The target is the flagellar protein FliJ from a Myxococcales bacterium: MKRFRFRLSALLQVKTRNRQEAEQAFAACQRELLAGLDALGRLDERLQKGFTVHDPQMQRTEEAYLGRLRVQRQDQAQKVAQLQKQLQQASGAMMQAKREEESVLSLRDKAQEQWRRDALKEAQSTLDDMGYRAGI

The starting design is a minibinder of 89 residues: SEEEDEEEVAEEIKELAKEVKKEAKKEAKKGDEDGEKPSPAAQFGDELADSLNVDKGAKGAGKAFDKALAKLSDKAKSKILSFLADYFQ

Backbone model:
């Protein structure tokens, strides 16, 4: 008796691995974006606190510090924007990998169902033949 | 490894393309198909073979399969599925 054998099993294995890798890449992008947003939030808090100074020399030092923080915040915001773009790309890659795997899984499921139907028909035909040969 | 897996995939798809073309020739001999246009099985087999030649090595074989499958109508997919059921036995 034959068992169902899916002759595209190596293809399916690769598609499953690709989907898993794409999911892992997406999760890594999510972690990076969350970390980037946390860093941006910390810079916003430091800018909000600022300094209050009446001494002109202390005011110049404070202004230089805040100027550097604003540059850092601008740079961090650009990094967050790039991470958001990377996340969208990783999401698209993950969805594509899922579709590719599902296509092959669907073929396997349909082929397996057809195999079951053919096996049932062959078993019924064998029983009919045995009844005919036994001198119906 | 990934390289060994891709080689196995390429071999699977090569054998599939060969068997699909063989089945398409059998159907043409029976006269069950209209001879004025290629059968869906012949188109699928040709697309797989052409894609394997263009996408050198095993790396492109999985993409070739996806591309060839996407070009088929639902009716053509059903016919190829029937062939695949026999191929998988």
């Amino acid at each position: 008796m034959k068992r169902f054998r899916f002759r595209l099993s190596a293809l399916l294995q690769v598609k499953t691995r690709n989907r898993q890798e794409a999911e892992q890449a997406f999760a890594a992008c999510q972690r990076e974006l969350l970390a980037g947003l946390d860093a941006l939030g910390r810079l916003d808090e430091r800018l909000q606190k600022g300094f209050t100074v009446h001494d002109p020399q202390m005011q110049r030092t404070e202004e230089a510090y805040l100027g550097r923080l604003r540059v850092q915040r601008q740079d961090q915001a650009q990094k967050v924007a790039q991470l958001q773009k990377q996340l969208q790309q990783a999401s698209g890659a993950m969805m594509q990998a899922k579709r590719e795997e599902e296509s092959v899984l669907s073929l396997r499921d349909k082929a397996q169902e057809q195999w079951r139907r053919d096996a049932l028909k062959e078993a019924q035909s064998t029983l009919d033949d045995m009844g005919y040969r036994a001198g119906i | 490894s990934e390289e060994e897996d891709e080689e196995e995939v390429a071999e699977e798809i090569k054998e599939l393309a060969k068997e699909v073309k063989k089945e398409a020739k059998k159907e043409a001999k029976k006269g069950d198909e209209d001879g004025e246009k290629p059968s869906p099985a012949a188109q699928f087999g040709d697309e797989l073979a052409d894609s394997l030649n263009v996408d050198k090595g095993a790396k492109g074989a999985g993409k070739a399969f996806d591309k060839a499958l996407a070009k088929l109508s639902d009716k053509a997919k059903s016919k190829i599925l029937s062939f695949l059921a026999d191929y998988f036995q």

The site spans two target helices and a loop. One helix presents a nonpolar patch of Ala10, Leu11 and Val14, bordered by Lys15, Arg17 and Glu21. The loop before it contributes Phe4, Phe6, Arg7 and Leu8, and the other helix offers a face running from Glu100 to Asp118. The binder meets this surface mainly through its helices 1, 3 and 4.

All structures and outcomes described here come from computation, and none from experiment. Each design is built on, and compared with, the best one so far, called the current lead.

## Design 1: V9A and K14E

Both mutations lie in binder helix 1, where Val9 rests against target Ala10, Leu11 and Val14, and Lys14 has no consistent contact with the target. Together they are predicted to be neutral, so the starting design remains the current lead.

Binder Ala9 still touches target Ala10 and Leu11 but falls short of Val14, while binder Glu14 finds no partner. Elsewhere, binder Tyr87 loses its backbone hydrogen bond to target Arg7. A methyl group may be enough at position 9, although paired mutations can mask each other's effects.

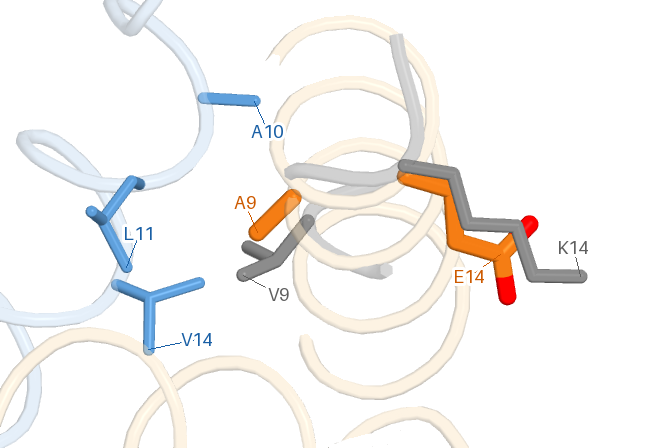
The V9A and K14E design near target Ala10, Leu11 and Val14, with old side chains in gray, new ones in orange and target residues in blue. Dashes in these pictures mark polar contacts in a single prediction; the text counts only contacts that most of the models share.

## Design 2: E12R

Glu12, in binder helix 1, lies against target Leu8 and Ala10 and hydrogen-bonds to the backbone of Ser9, Ala10 and Leu11. Replacing it with arginine is predicted to be deleterious, and the mutation is dropped.

The variant cannot be placed reliably on the target, so its contacts are unknown. A carboxylate is well suited to accept hydrogen bonds from the exposed backbone NH groups at the start of a helix. Arginine is a donor and probably cannot fill that role.

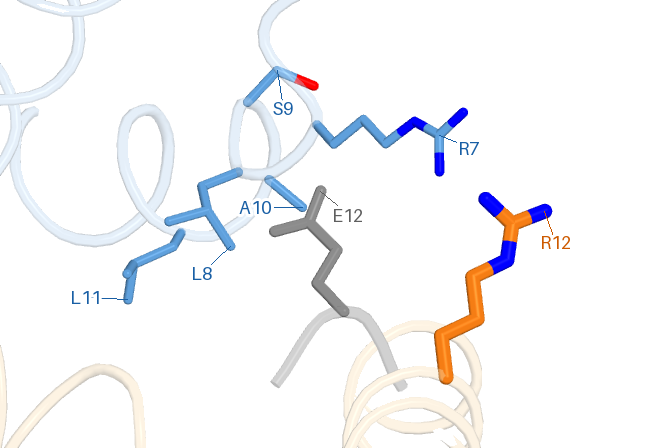
E12R, with the variant laid onto the earlier design's pose beside target Arg7, Leu8, Ser9, Ala10 and Leu11.

## Design 3: V9E

This mutation exchanges binder Val9, which touches target Ala10, Leu11 and Val14, for glutamate. It is predicted to be damaging, and the current lead stands.

No dependable binding arrangement emerges. Since alanine is tolerated here in Design 1, the likely problem is charge: a carboxylate pressed against this nonpolar patch would give up water without gaining a partner.

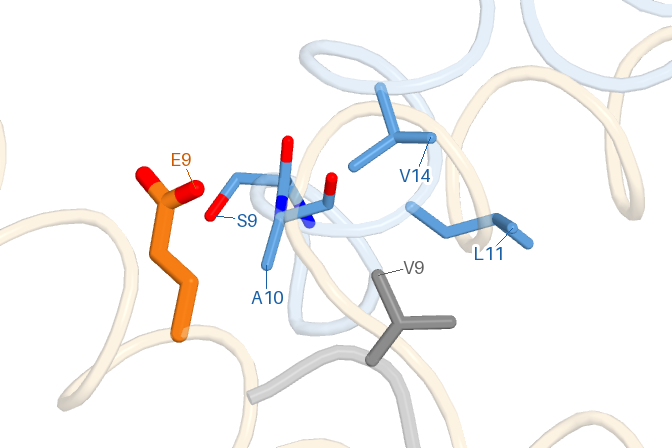
V9E, with the variant overlaid on the earlier design's pose near target Ser9, Ala10, Leu11 and Val14.

## Design 4: E12Y and F88Y

Two binder residues become tyrosine. Glu12 hydrogen-bonds to the target backbone from Ser9 to Leu11, and Phe88, in helix 4, sits among target Phe4, Phe6, Arg7, Leu8 and Ala111. The pair is predicted to be deleterious and is not kept.

The modelled complex is too uncertain to show new contacts. Tyrosine probably cannot reproduce the carboxylate's hydrogen bonds at position 12, and at position 88 it may push a hydroxyl into largely nonpolar surroundings. Either change, or both, could be responsible.

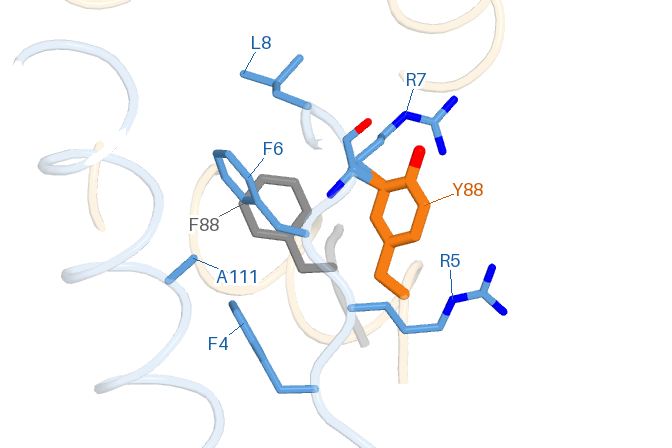
F88Y among target Phe4, Arg5, Phe6, Arg7, Leu8 and Ala111.

## Design 5: E12V and L69H

Here valine replaces binder Glu12, the partner of the target backbone, and histidine replaces Leu69, a residue of binder helix 3 that only grazes target Ser103. The combination is predicted to be damaging, leaving the current lead unchanged.

Again the binder has no well-defined position. Valine's side chain cannot form hydrogen bonds, so the result fits a need for glutamate at position 12, though the histidine may contribute too.

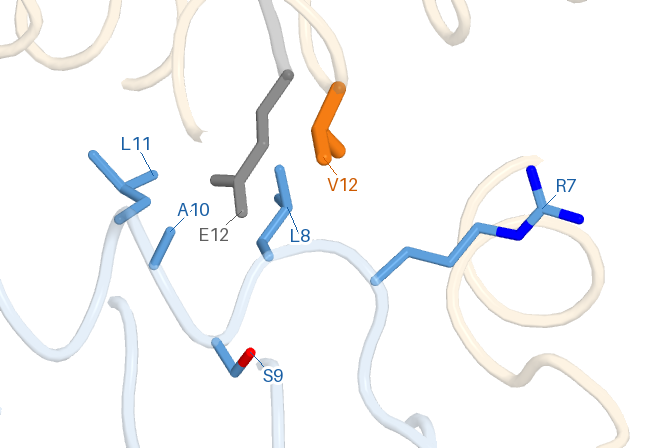
E12V beside target Arg7, Leu8, Ser9, Ala10 and Leu11.

## Design 6: E8W

Glu8, in binder helix 1, leans on target Ala10. Tryptophan in its place is predicted to be deleterious and is set aside.

There is no trustworthy model of this complex to inspect. The indole ring may be too bulky for the space beside the target, or helix 1 may benefit from having glutamate here.

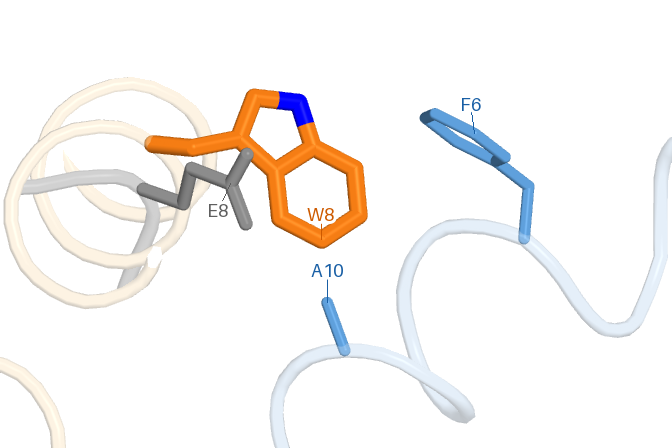
E8W near target Phe6 and Ala10.

## Design 7: E6W

Binder Glu6, on the same helix, makes only glancing contact with target Val14. Its mutation to tryptophan is predicted to be damaging, so the starting design is still the current lead.

The variant's placement is uncertain, and contacts cannot explain the result. A nearby nonpolar patch does not guarantee that a large aromatic group will fit.

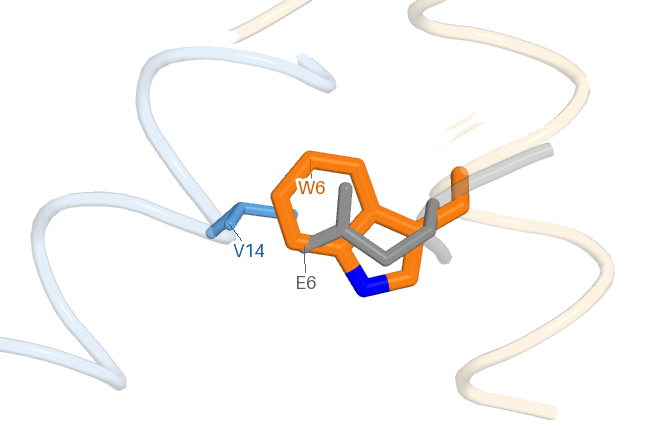
E6W next to target Val14.

## Design 8: D5L

Asp5, in binder helix 1, forms a salt bridge with target Arg17. Changing it to leucine is predicted to be beneficial, and this design becomes the current lead.

Binder Leu5 settles against target Ala10, Gln13 and Val14, while binder Glu2 takes over the salt bridge to Arg17. Binder Val9 loses touch with target Val14, and binder Tyr87 loses its backbone hydrogen bond to target Arg7. The gain plausibly comes from covering nonpolar surface while the arginine still has a partner. Leucine also favors a helix more than aspartate does.

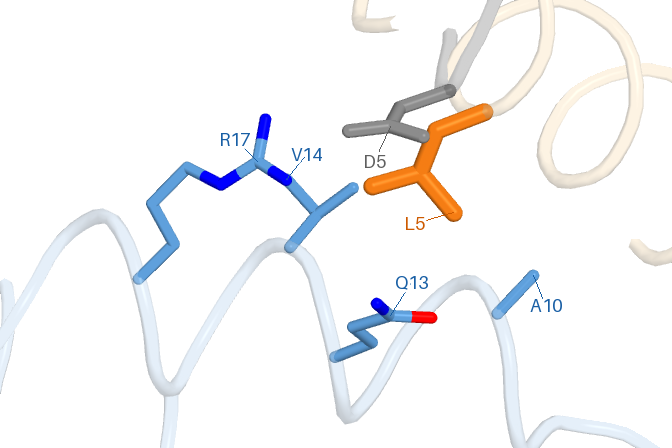
D5L with target Ala10, Gln13, Val14 and Arg17.

## Design 9: F88L

In the current lead, binder Phe88 contacts target Phe6, Arg7, Leu8, Leu107 and Ala111. Leucine at this position is predicted to be advantageous and is carried forward with D5L.

Binder Leu88 retains these contacts except for Ala111, and its backbone now hydrogen-bonds to that of target Arg7. Binder Tyr87 regains its own bond to Arg7, binder Phe65 reaches target Leu107, and binder Val9 returns to target Val14. In exchange, binder Glu2 and Ala85 lose their links to target Arg17 and Ala111, respectively. The smaller side chain probably lets the end of helix 4 approach the target loop closely enough for the backbones to pair.

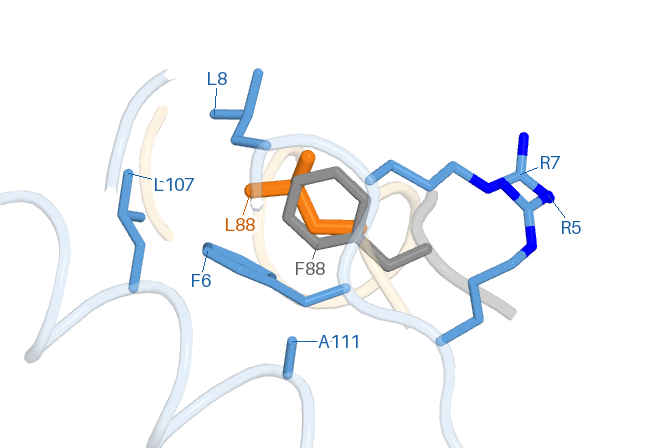
F88L among target Arg5, Phe6, Arg7, Leu8, Leu107 and Ala111.

## Design 10: G62I and Y87I

Gly62, in binder helix 3, scarcely reaches target Leu11 and Lys15. Tyr87, in binder helix 4, lies against target Arg7 and bonds to it through the backbone. Isoleucine at both positions is predicted to be beneficial, and both mutations join the current lead.

Binder Ile62 now presses on target Leu11, while binder Ile87 keeps the hydrogen bond but gives up the packing against Arg7. Binder Glu2, Leu16 and Ala85 recover contacts with target Arg17, Leu8 and Ala111, respectively, and binder Val9 parts from target Val14. Filling the space beside Leu11 and replacing a helical glycine are plausible reasons, but neither mutation is tested alone.

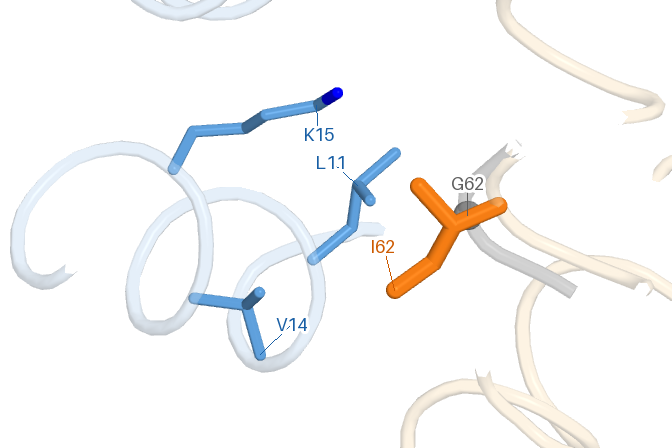
G62I facing target Leu11, Val14 and Lys15.

## Design 11: E19D

Glu19, in binder helix 1, makes a salt bridge with target Arg7 in the current lead. Shortening it to aspartate is predicted to be neutral, and the change is not adopted.

Binder Asp19 preserves the salt bridge, which suggests that either acid can serve. Binder Leu88 and Gln89 stop packing against target Arg7 and Ala111, respectively, at no evident net cost.

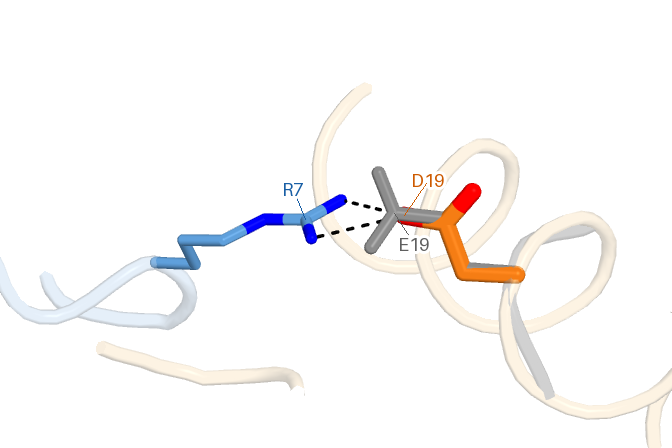
E19D beside target Arg7.

## Design 12: L81A and S82K

In binder helix 4, Leu81 touches target Leu107, and Ser82 makes a backbone hydrogen bond to target Gln114. The double mutation is predicted to be tolerated without a gain, so the current lead stays.

The binder shifts on the target. Its Ala81 meets target Lys110 and Ala111, contacts that its Ala85 loses, and its Lys82 only brushes Gln114. Binder Leu69 and Lys77 move onto target Leu107, with Lys77 also reaching Lys110, and binder Asp86 moves away from the like charge of target Asp118. The gains and losses appear to cancel.

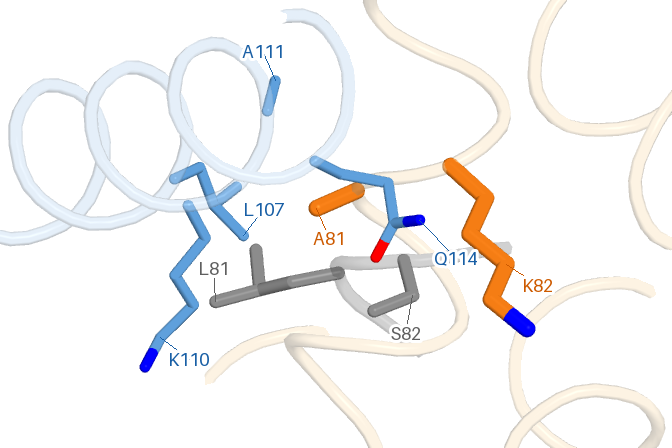
L81A and S82K, with the old binder laid onto the new pose near target Leu107, Lys110, Ala111 and Gln114.

## Design 13: V9A

Binder Val9 now touches target Ala10 and Leu11, but not Val14. Made alone in this background, V9A is predicted to be advantageous and enters the current lead.

Binder Ala9 keeps both contacts. Elsewhere, binder Glu2 approaches the like charge of target Glu21, and binder Gln89 loses target Ala111, so the contacts do not explain the gain. Alanine's stronger helix preference may help, and its shorter reach may cost little now that binder Leu5 covers target Val14. The difference from Design 1 could reflect this new background or the absence of K14E.

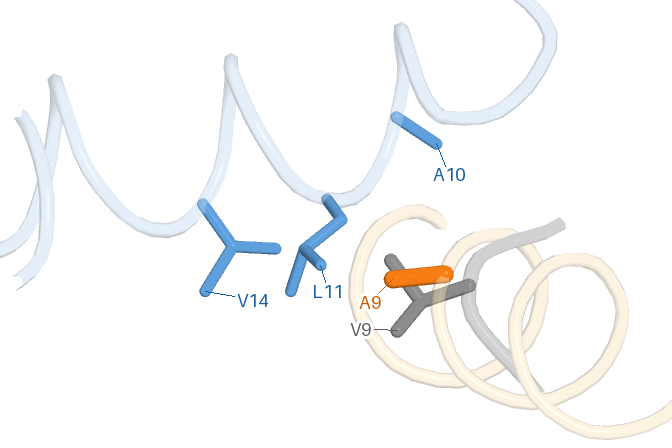
V9A with target Ala10, Leu11 and Val14.

## Design 14: E19D

In the new current lead, binder Glu19 is only marginally in contact with target Arg7. Aspartate is predicted to be neutral here as well and is left out.

Binder Asp19 forms a salt bridge with Arg7, while binder Leu88 loses its packing against that arginine. One interaction may offset the other, and exposed salt bridges often contribute little.

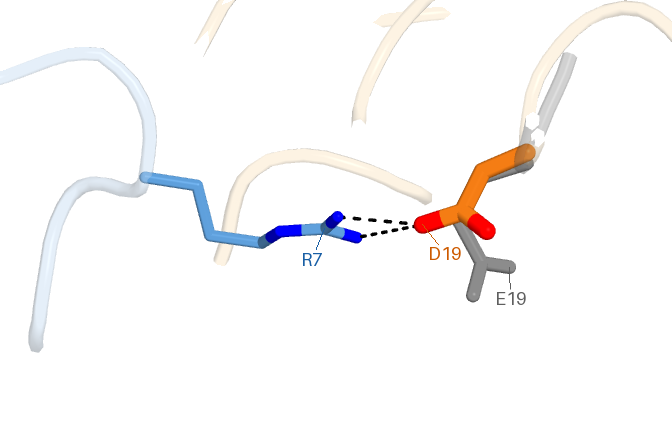
E19D and target Arg7.

## Design 15: S78E

Ser78, in binder helix 4, has no lasting contact with the target. Glutamate is predicted to be tolerated but no better, so serine stays.

The new side chain also makes no steady contact, and its charge probably remains in the solvent.

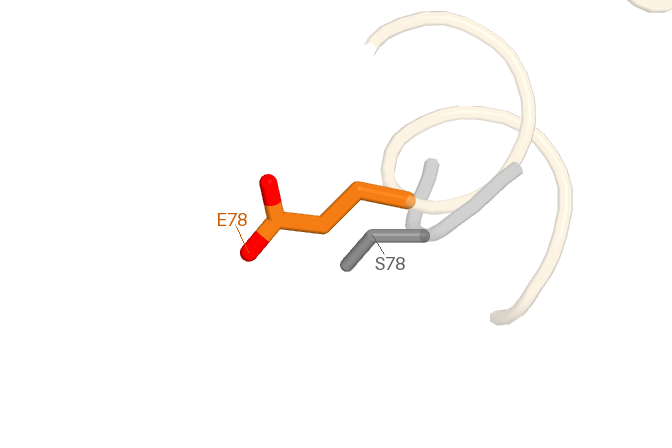
S78E, with no target residue close enough to be drawn.

## Design 16: I13L

Ile13, in binder helix 1, rests on target Leu11. Swapping it for its isomer leucine is predicted to be neutral, and the current lead is retained.

Binder Leu13 touches the same residue. Binder Phe65 and Leu88 lose contact with target Leu8 and Phe6, respectively, while binder Asp66 gains packing against target Glu100 and binder Asp86 draws away from target Asp118. Nonpolar character seems to matter more at position 13 than where the side chain branches.

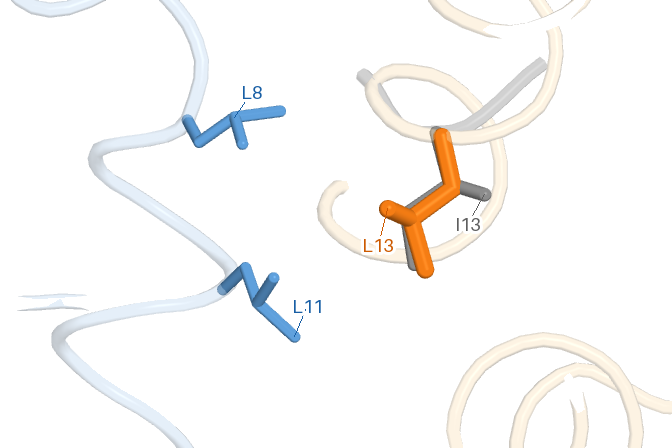
I13L near target Leu8 and Leu11.

## Design 17: E27A

Glu27 lies farther along binder helix 1 and does not consistently touch the target. Alanine is predicted to be neutral and is not carried forward.

Binder Ala27 likewise stays clear of the interface, which probably explains why removing the charge has so little effect.

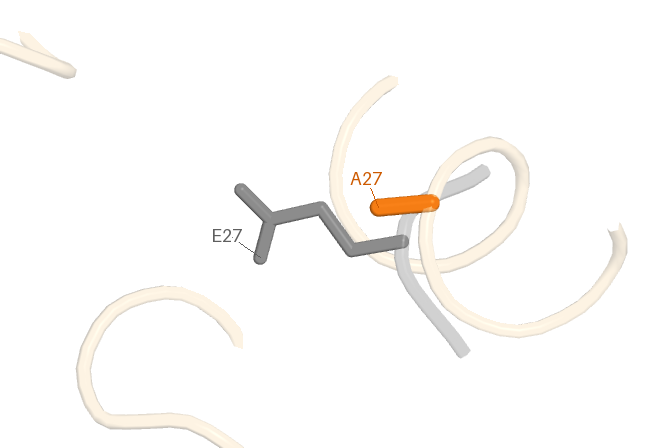
E27A, with no target residue near enough to show.

## Design 18: E2P and E6V

At the start of binder helix 1, Glu2 lies against target Arg17 and forms a salt bridge with it, but also sits near the negative charge of target Glu21. Binder Glu6 skims target Val14. The two mutations are predicted to be tolerated, with no advantage, and neither is kept.

Binder Pro2 still touches Arg17, and binder Val6 remains at the fringe of Val14. Losing an attraction and a repulsion together may leave the balance unchanged. Proline is also usually easier to accommodate at the start of a helix than in its middle.

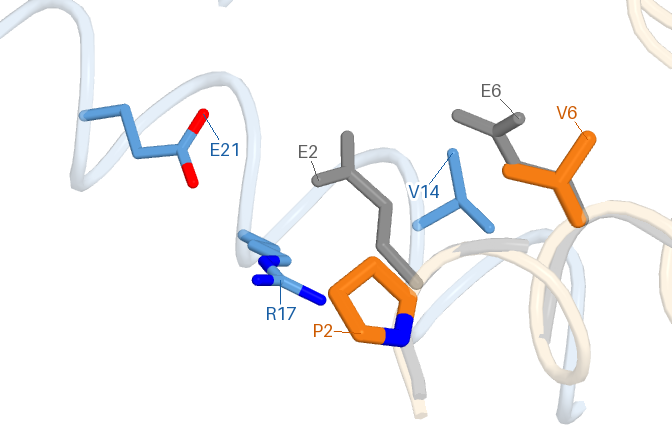
E2P and E6V with target Val14, Arg17 and Glu21.

## What the predictions favor

The best design overall is Design 13, which carries D5L, V9A, G62I, Y87I and F88L and is predicted to be far better than the starting design.

Its sequence is: SEEELEEEAAEEIKELAKEVKKEAKKEAKKGDEDGEKPSPAAQFGDELADSLNVDKGAKGAIKAFDKALAKLSDKAKSKILSFLADILQ

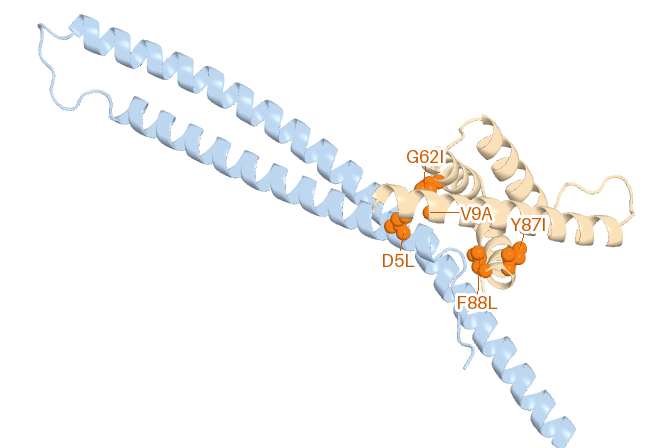
The whole final complex, with the target in pale blue, the binder in pale orange and the side chains that differ from the start as orange spheres.

The predictions favor a polar anchor surrounded by aliphatic packing. The anchor is binder Glu12, which hydrogen-bonds to the target backbone at Ser9, Ala10 and Leu11. Around it, target Leu8, Ala10, Leu11 and Val14 are covered by leucine at binder position 5, a small nonpolar residue at 9, isoleucine or leucine at 13, and binder Leu16, Ile62 and Phe65. The evidence for Ile62 is shared with Ile87, and positions 16 and 65 are untested.

At the target loop, leucine is preferred to phenylalanine at binder position 88, where it touches target Phe6, Leu8 and Leu107 while the backbones of binder residues 87 and 88 bond to target Arg7. The rim appears more forgiving, with little predicted effect from the mutations tried at binder positions 2, 19, 81 and 82.

The changes to avoid, by these predictions, are replacing binder Glu12, placing a negative charge at position 9, and introducing tryptophan at position 6 or 8. Overall, they favor nonpolar side chains of modest size that cover the target's hydrophobic surface and leave its backbone within reach of hydrogen bonds.